# Designing a nanobody against an HPr family phosphocarrier protein: what each mutation does at the interface

The surface this binder covers is a mixed one: a greasy strip along the first strand of the target, a neighbouring phenylalanine and arginine, and several acidic side chains around them. The target is an HPr family phosphocarrier protein from Eubacteriales, and the binder is a nanobody (VHH) that reaches it with its second and third binding loops, CDR2 and CDR3. The structures here are computed, and so is every call on whether a mutation helps, hurts or leaves binding alone; nothing was measured.

Target sequence: MIVKPITFPNHQPLNRTLAAQVVQTASRFDARVMIRRHQKVVNAKSMLGLLSLDADEQNEMFLVCDGADEEAASAAVLPFFEA

Starting binder sequence: QVQLQESGGGLVQAGGSLRLSCAASGGVSSIELMAWFRQAPGKAREFAAGIIIRLGLEDYEDSVKGRFTISRDNAKNTMYLQMNSLKPEDTAVYYCAATATNSKTYKIEESSFGYWGKGTQVTVSS

Residues are numbered sequentially along each chain. In the starting model, CDR2 of the binder places Ile52 on target Val3, Leu55 on target Phe62 and Leu57 on target Arg36, while binder Arg54 pairs with target Glu60. From CDR3, binder Lys104 also pairs with Glu60, Tyr106 covers Val3, and Lys107 pairs with target Glu71. Each variant below is compared with the best design so far, which at first is the starting binder.

## D59G

The D59G variant looks like neither a better nor a worse binder than the best design so far, as predicted, so Asp59 stays. This CDR2 residue of the binder rests against target Met1 and sits near target Asp66, which carries the same negative charge. Glycine has no side chain and keeps only a faint contact with Met1, though binder Ile108 now leans on Met1. Perhaps losing the contact and losing the charge clash roughly cancel.

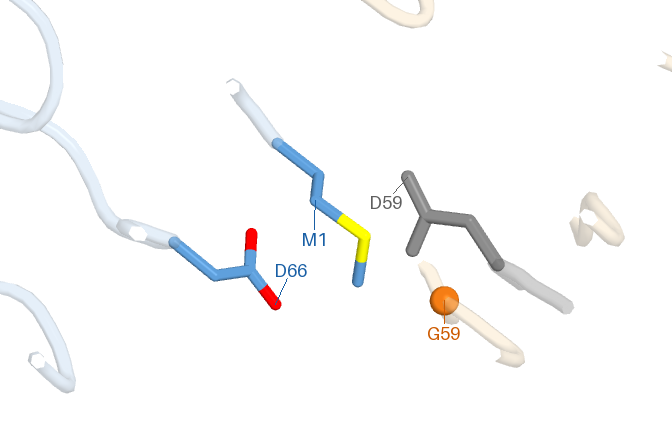
D59G, with the old side chain in gray, the new one in orange and target residues Met1 and Asp66 in blue. The close-ups each come from a single predicted structure, whose polar contacts are dashed; the text goes by what most predictions agree on, which may be fewer bonds.

## K104W

What happens to predicted binding with K104W is that it goes down, and the mutation is dropped. Lys104, in CDR3 of the binder, lies against target Pro5 and forms a salt bridge with target Glu60. For Trp104 the model offers no placement it can trust. A likely reason is charge: tryptophan is neutral and cannot replace the salt bridge to Glu60, whatever its ring might offer Pro5.

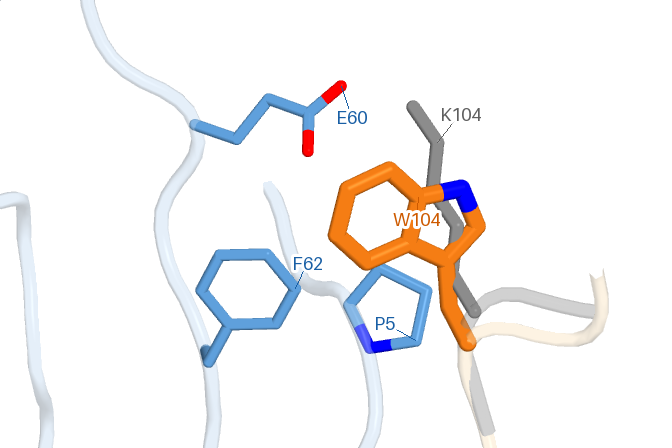
K104W, shown with target residues Pro5, Glu60 and Phe62.

## Y106D

There is reason to expect that Y106D makes binding to the target weaker, so Tyr106 is kept. This CDR3 residue covers target Val3 with its side chain and also pairs with Val3 backbone to backbone. The aspartate version has no reliable modelled position. Swapping a large aromatic ring for a small, charged group probably suits a greasy valine badly.

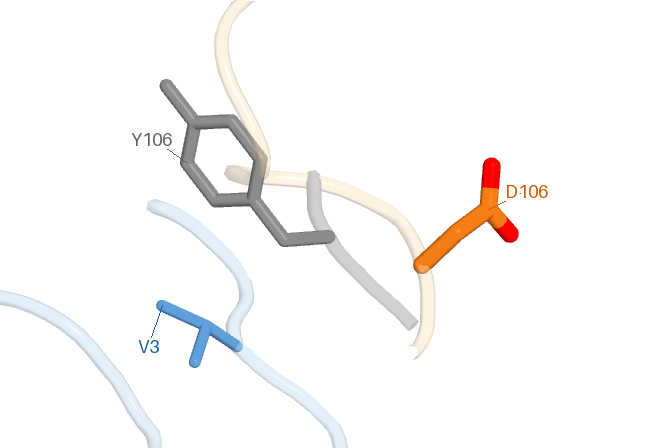
Y106D, shown with target residue Val3.

## L57Y

L57Y, binder against the target: a predicted regression from the best design so far, which therefore keeps Leu57. In CDR2 of the binder, Leu57 lies on target Arg36. Tyr57 cannot be placed with confidence, so the contacts do not really explain the loss. Tyrosine is bulkier and more polar than leucine, and either property could be the problem.

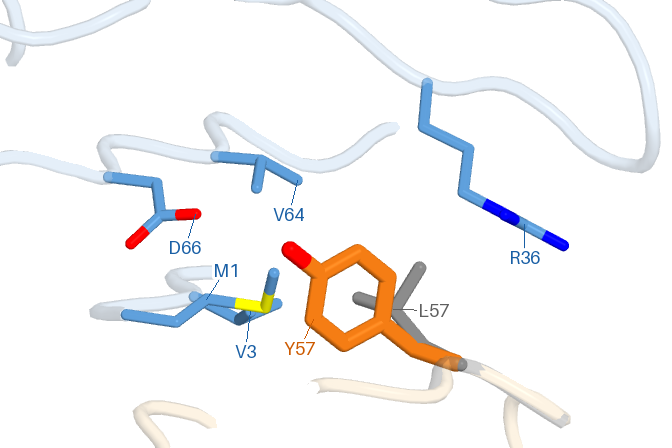
L57Y, laid onto the earlier design's pose, with target residues Met1, Val3, Arg36, Val64 and Asp66.

## I108R

The I108R variant looks like a far better binder than the best design so far, by prediction, and it takes over that role. Ile108 in CDR3 of the binder made a backbone-to-backbone hydrogen bond with target Met1; Arg108 only grazes that residue. The visible gains lie elsewhere in the binder: Arg54 now rests on target Phe62, Leu57 reaches target Val64, and the Asp59 side chain hydrogen-bonds to the backbone of Met1. The benefit may come through these CDR2 contacts, but the model does not show why arginine at 108 would bring them about.

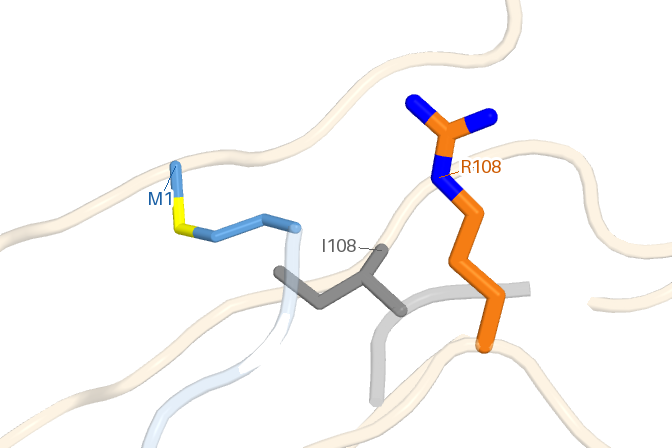
I108R, shown with target residue Met1.

## Y106D, now alongside Arg108

What happens to predicted binding with Y106D in this new background is that it goes down, and by a large margin. The best design so far is unchanged. Binder Tyr106 now touches both Met1 and Val3 of the target and keeps its backbone pairing with Val3. Once again the model cannot settle on a position for Asp106. The inference from the first attempt still fits: a short, charged side chain is a poor substitute for a ring lying on two hydrophobic residues.

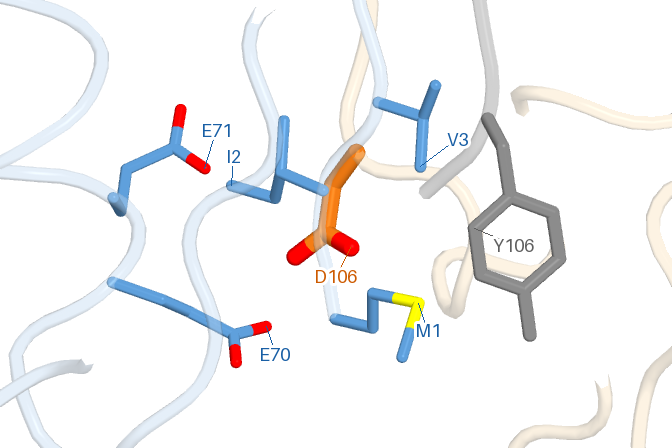
Y106D, laid onto the earlier design's pose, with target residues Met1, Ile2, Val3, Glu70 and Glu71.

## L55V

There is reason to expect that L55V makes binding to the target much weaker, and Leu55 remains. In CDR2 of the binder, the Leu55 side chain sits against Arg36 and Phe62 of the target, while its backbone hydrogen-bonds to Arg36. No dependable pose emerges for Val55. Both residues are hydrophobic, so size is the likelier issue: valine is smaller and may not fill the space against Phe62 and Arg36.

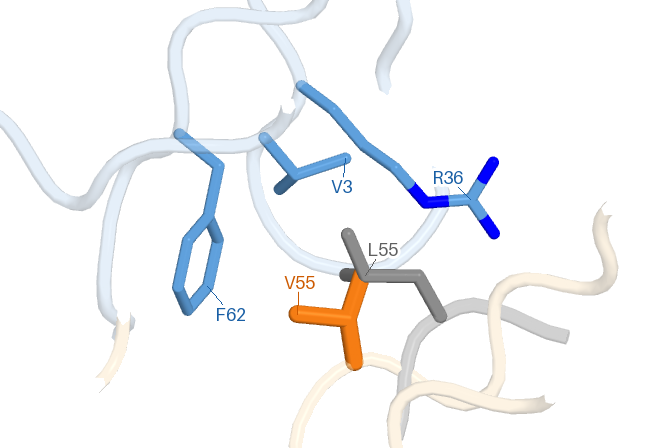
L55V, shown with target residues Val3, Arg36 and Phe62.

## Y106F/R108F

Y106F/R108F, binder against the target: a large predicted regression from the best design so far, so neither mutation is carried forward. In CDR3 of the binder, Phe106 still covers target Val3 and keeps the backbone pairing, but its contact with target Met1 goes. Phe108 finds no lasting partner on the target. Elsewhere, Arg54 leaves Phe62, Leu57 leaves Val64, and Lys104 loses its salt bridge with Glu60. The pair removes a tyrosine hydroxyl and a positive charge together, and either loss could matter; this variant cannot separate them.

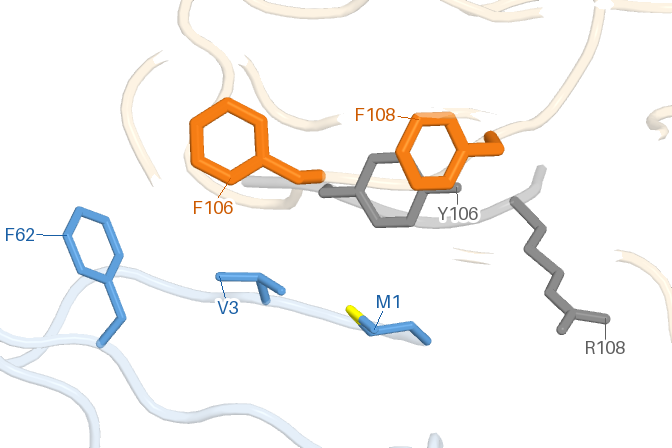
Y106F/R108F, shown with target residues Met1, Val3 and Phe62.

## I52V/R54M

The I52V/R54M variant looks like a better binder than the best design so far, in the model's judgement, and both mutations are kept. The two sit in CDR2 of the binder. Val52 touches target Met1 and Val3 only lightly, where Ile52 rested on Val3. Met54 holds on to target Phe62 but gives up the salt bridge Arg54 had with target Glu60. An uncharged, greasy side chain may simply suit Phe62 better than arginine does, though the two mutations were made together and their shares are unknown.

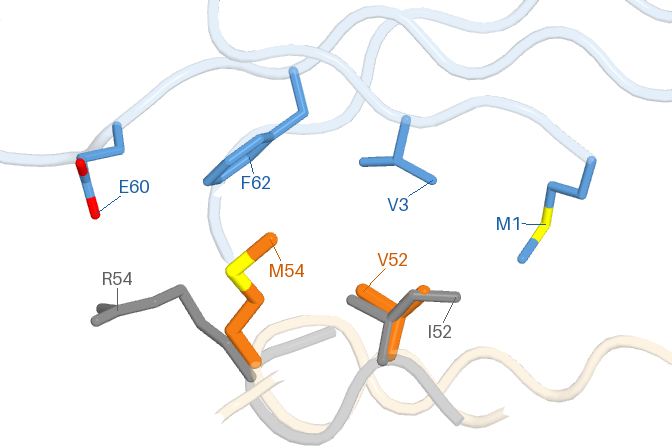
I52V/R54M, shown with target residues Met1, Val3, Glu60 and Phe62.

## Y106R/R108H

What happens to predicted binding with Y106R/R108H is that it goes far down, and the best design so far stands. Before the change, binder Tyr106 covers target Met1 and Val3 and pairs with the Val3 backbone, while binder Arg108 just brushes Met1. Neither Arg106 nor His108 has a trustworthy position. A charged side chain at 106 is again a plausible mismatch for two hydrophobic residues, but R108H may contribute as well.

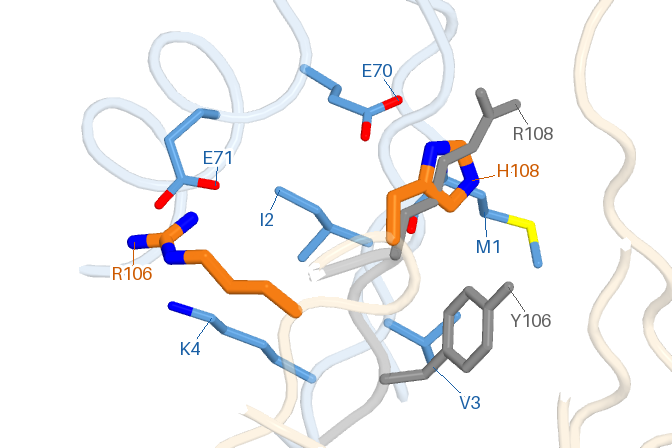
Y106R/R108H, laid onto the earlier design's pose, with target residues Met1, Ile2, Val3, Lys4, Glu70 and Glu71.

## M54F/T101S

There is reason to expect that M54F/T101S makes binding to the target stronger, and this variant becomes the best design so far. In CDR2 of the binder, Phe54 lies on target Phe62 just as Met54 did, now aromatic against aromatic, which may be the more favourable match. Position 101, in CDR3, has no steady contact with the target before or after. The salt bridge between binder Lys107 and target Glu71 disappears, yet the overall prediction still improves. M54F is the easier of the two to connect with the gain, but T101S was never tested apart from it.

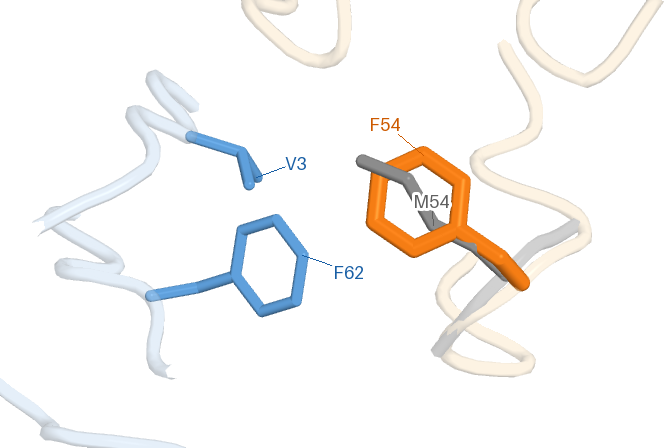
M54F, shown with target residues Val3 and Phe62.

## N102K

N102K, binder against the target: no predicted change from the best design so far, which keeps Asn102. This CDR3 residue has no steady contact with the target, and neither does the lysine. Adding a positive charge here seems to matter little, probably because nothing on the target is close enough to respond.

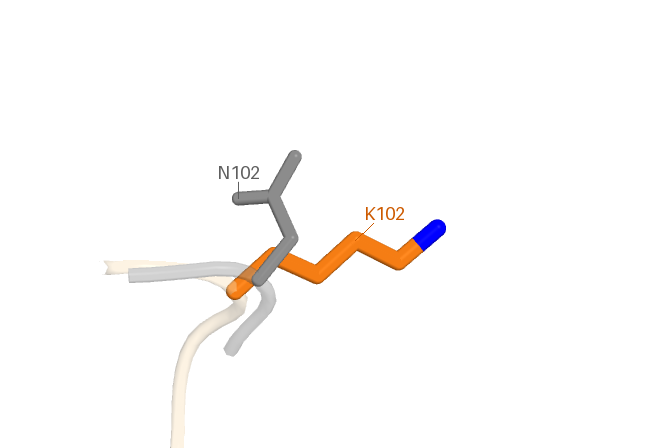
N102K, with no target residue close enough to be drawn.

## T99D/G114N

The T99D/G114N variant looks like neither a better nor a worse binder than the best design so far, computationally speaking, and it is not adopted. Both positions belong to CDR3 of the binder, and neither holds a steady target contact with the old or new residue. Binder Phe54 does pick up a contact with target Val3, but this extra touch brings no predicted benefit.

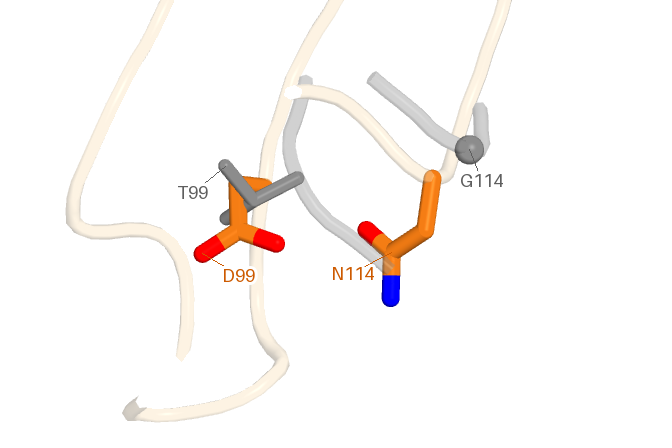
T99D/G114N, with no target residue close enough to be drawn.

## T99D

What happens to predicted binding with T99D alone is that it stays put, and Thr99 is retained. Asp99 has no steady contact with the target, like the threonine before it. The contact between binder Phe54 and target Val3 appears here too, so it does not need G114N. A negative charge at 99 is apparently tolerated, presumably because the position is away from the target.

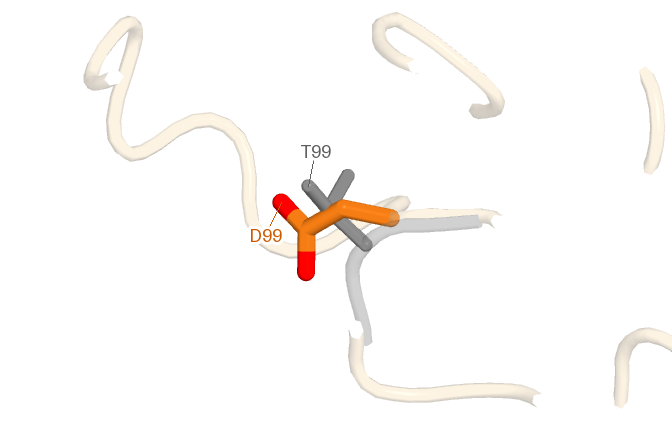
T99D, with no target residue close enough to be drawn.

## L57Y/K107I

There is reason to expect that L57Y/K107I makes binding to the target much weaker, and both mutations are left out. By this stage binder Leu57, in CDR2, touches Met1, Arg36 and Val64 of the target. Binder Lys107, in CDR3, lies on target Ile2 but near the like-charged Lys4. Neither replacement has a confident pose. L57Y alone was also predicted to hurt in the starting binder, so the larger, more polar tyrosine is a reasonable suspect; the part played by K107I is unknown.

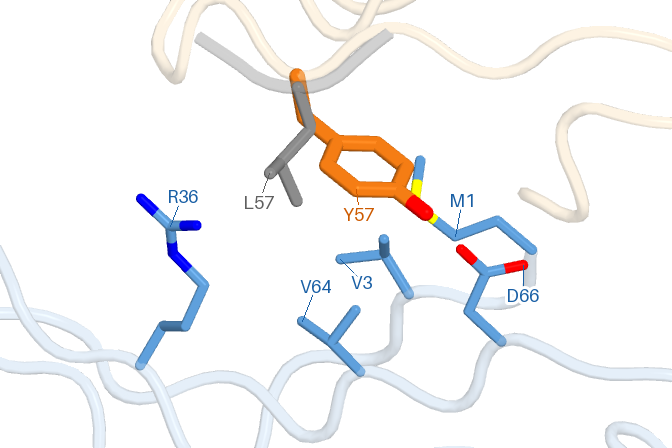
L57Y, laid onto the earlier design's pose, with target residues Met1, Val3, Arg36, Val64 and Asp66.

## F54Y/Y106L

F54Y/Y106L, binder against the target: a large predicted regression from the best design so far, which is left as it was. Phe54 in CDR2 of the binder rests on target Phe62; Tyr106 in CDR3 covers target Met1 and Val3 and pairs with the Val3 backbone. The model commits to no position for either Tyr54 or Leu106. Leucine is hydrophobic but lacks the aromatic ring and hydroxyl of tyrosine, while F54Y adds a polar group facing Phe62. Either could be costly, and the pair does not say which.

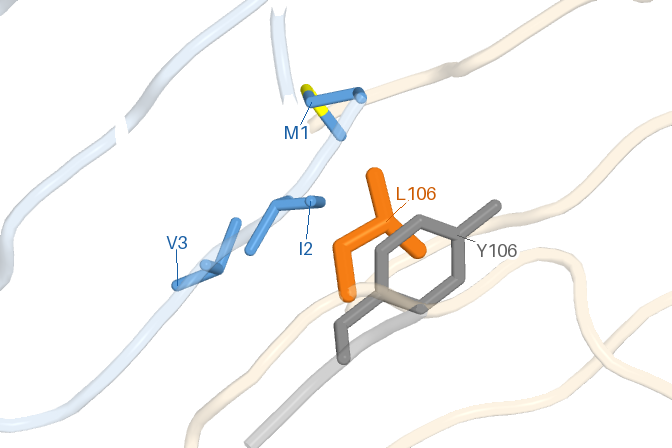
Y106L, laid onto the earlier design's pose, with target residues Met1, Ile2 and Val3.

## E109S

The E109S variant looks like neither a better nor a worse binder than the best design so far, again by prediction, and Glu109 stays. This CDR3 residue of the binder sits near target Glu71, negative beside negative. Serine removes that charge and makes no steady contact of its own. The repulsion is probably too weak for its relief to register.

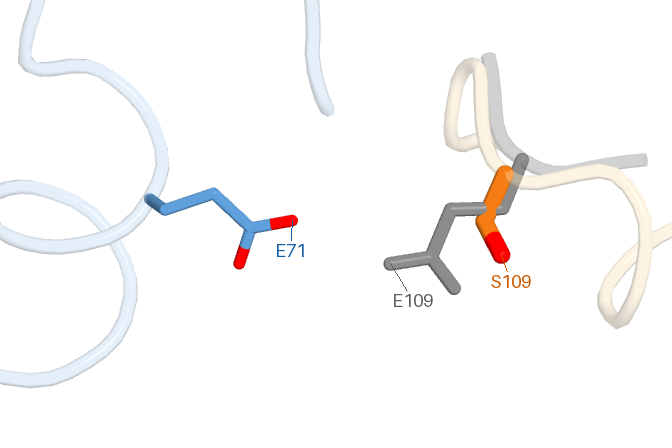
E109S, shown with target residue Glu71.

## E109D

What happens to predicted binding with E109D is that it stays put, and the mutation is not carried forward. Asp109 keeps the negative charge of Glu109 and remains near target Glu71. With the charge unchanged and only the side-chain length reduced, a neutral result is unsurprising.

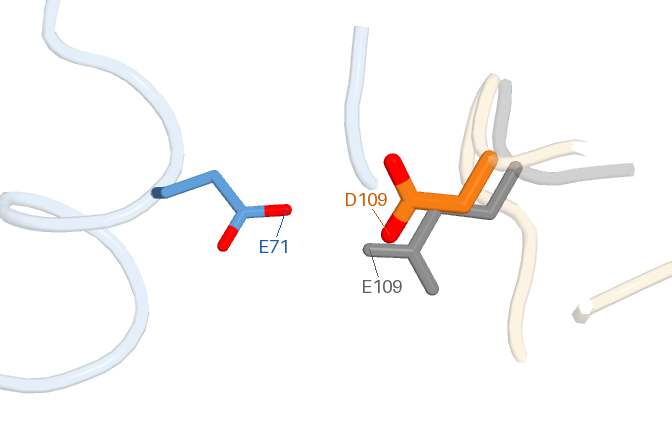
E109D, shown with target residue Glu71.

## The final design

The overall best is the M54F/T101S variant. Relative to the starting binder it carries I52V, R54F, T101S and I108R, and it is predicted to bind far better, with a confidently modelled interface.

Final binder sequence: QVQLQESGGGLVQAGGSLRLSCAASGGVSSIELMAWFRQAPGKAREFAAGIVIFLGLEDYEDSVKGRFTISRDNAKNTMYLQMNSLKPEDTAVYYCAATASNSKTYKREESSFGYWGKGTQVTVSS

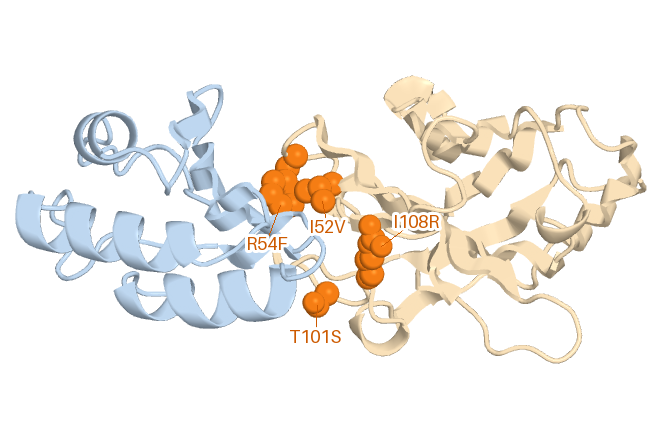
The whole final complex, with the target in pale blue, the binder in pale orange and the side chains that differ from the start as orange spheres.

## What this target wants from a binder

The predictions favor a hydrophobic centre with charge placed selectively around it. Binder position 106 is the clearest case: tyrosine covers target Met1 and Val3, and aspartate is predicted to hurt in two backgrounds. Phenylalanine, arginine and leucine also appear in losing variants there, but always with a second mutation, so their own costs are uncertain.

In CDR2, position 55 wants leucine against target Arg36 and Phe62, with valine apparently too small. Position 57 also favors leucine, which reaches target Met1, Arg36 and Val64; tyrosine there is best avoided. Position 54 seems to want an uncharged, greasy side chain on target Phe62, with phenylalanine the best found, although each step there came with a partner mutation.

At position 104, lysine answers target Glu60, and neutral tryptophan is predicted to be worse. Arginine at 108 is strongly favored over isoleucine, even though its own contact is slight and the cause is unclear. Phenylalanine and histidine at 108 were seen only in losing pairs.

Some positions look forgiving. Asp59 could become glycine in the starting binder without a predicted cost, though it was not retested after gaining its hydrogen bond to Met1. Changes at 99, 102 and 109 are predicted to be neutral, so they offer little leverage on binding. The better use of effort, on these predictions, is to protect the contacts with Met1, Val3, Arg36 and Phe62, and to keep the lysine facing Glu60.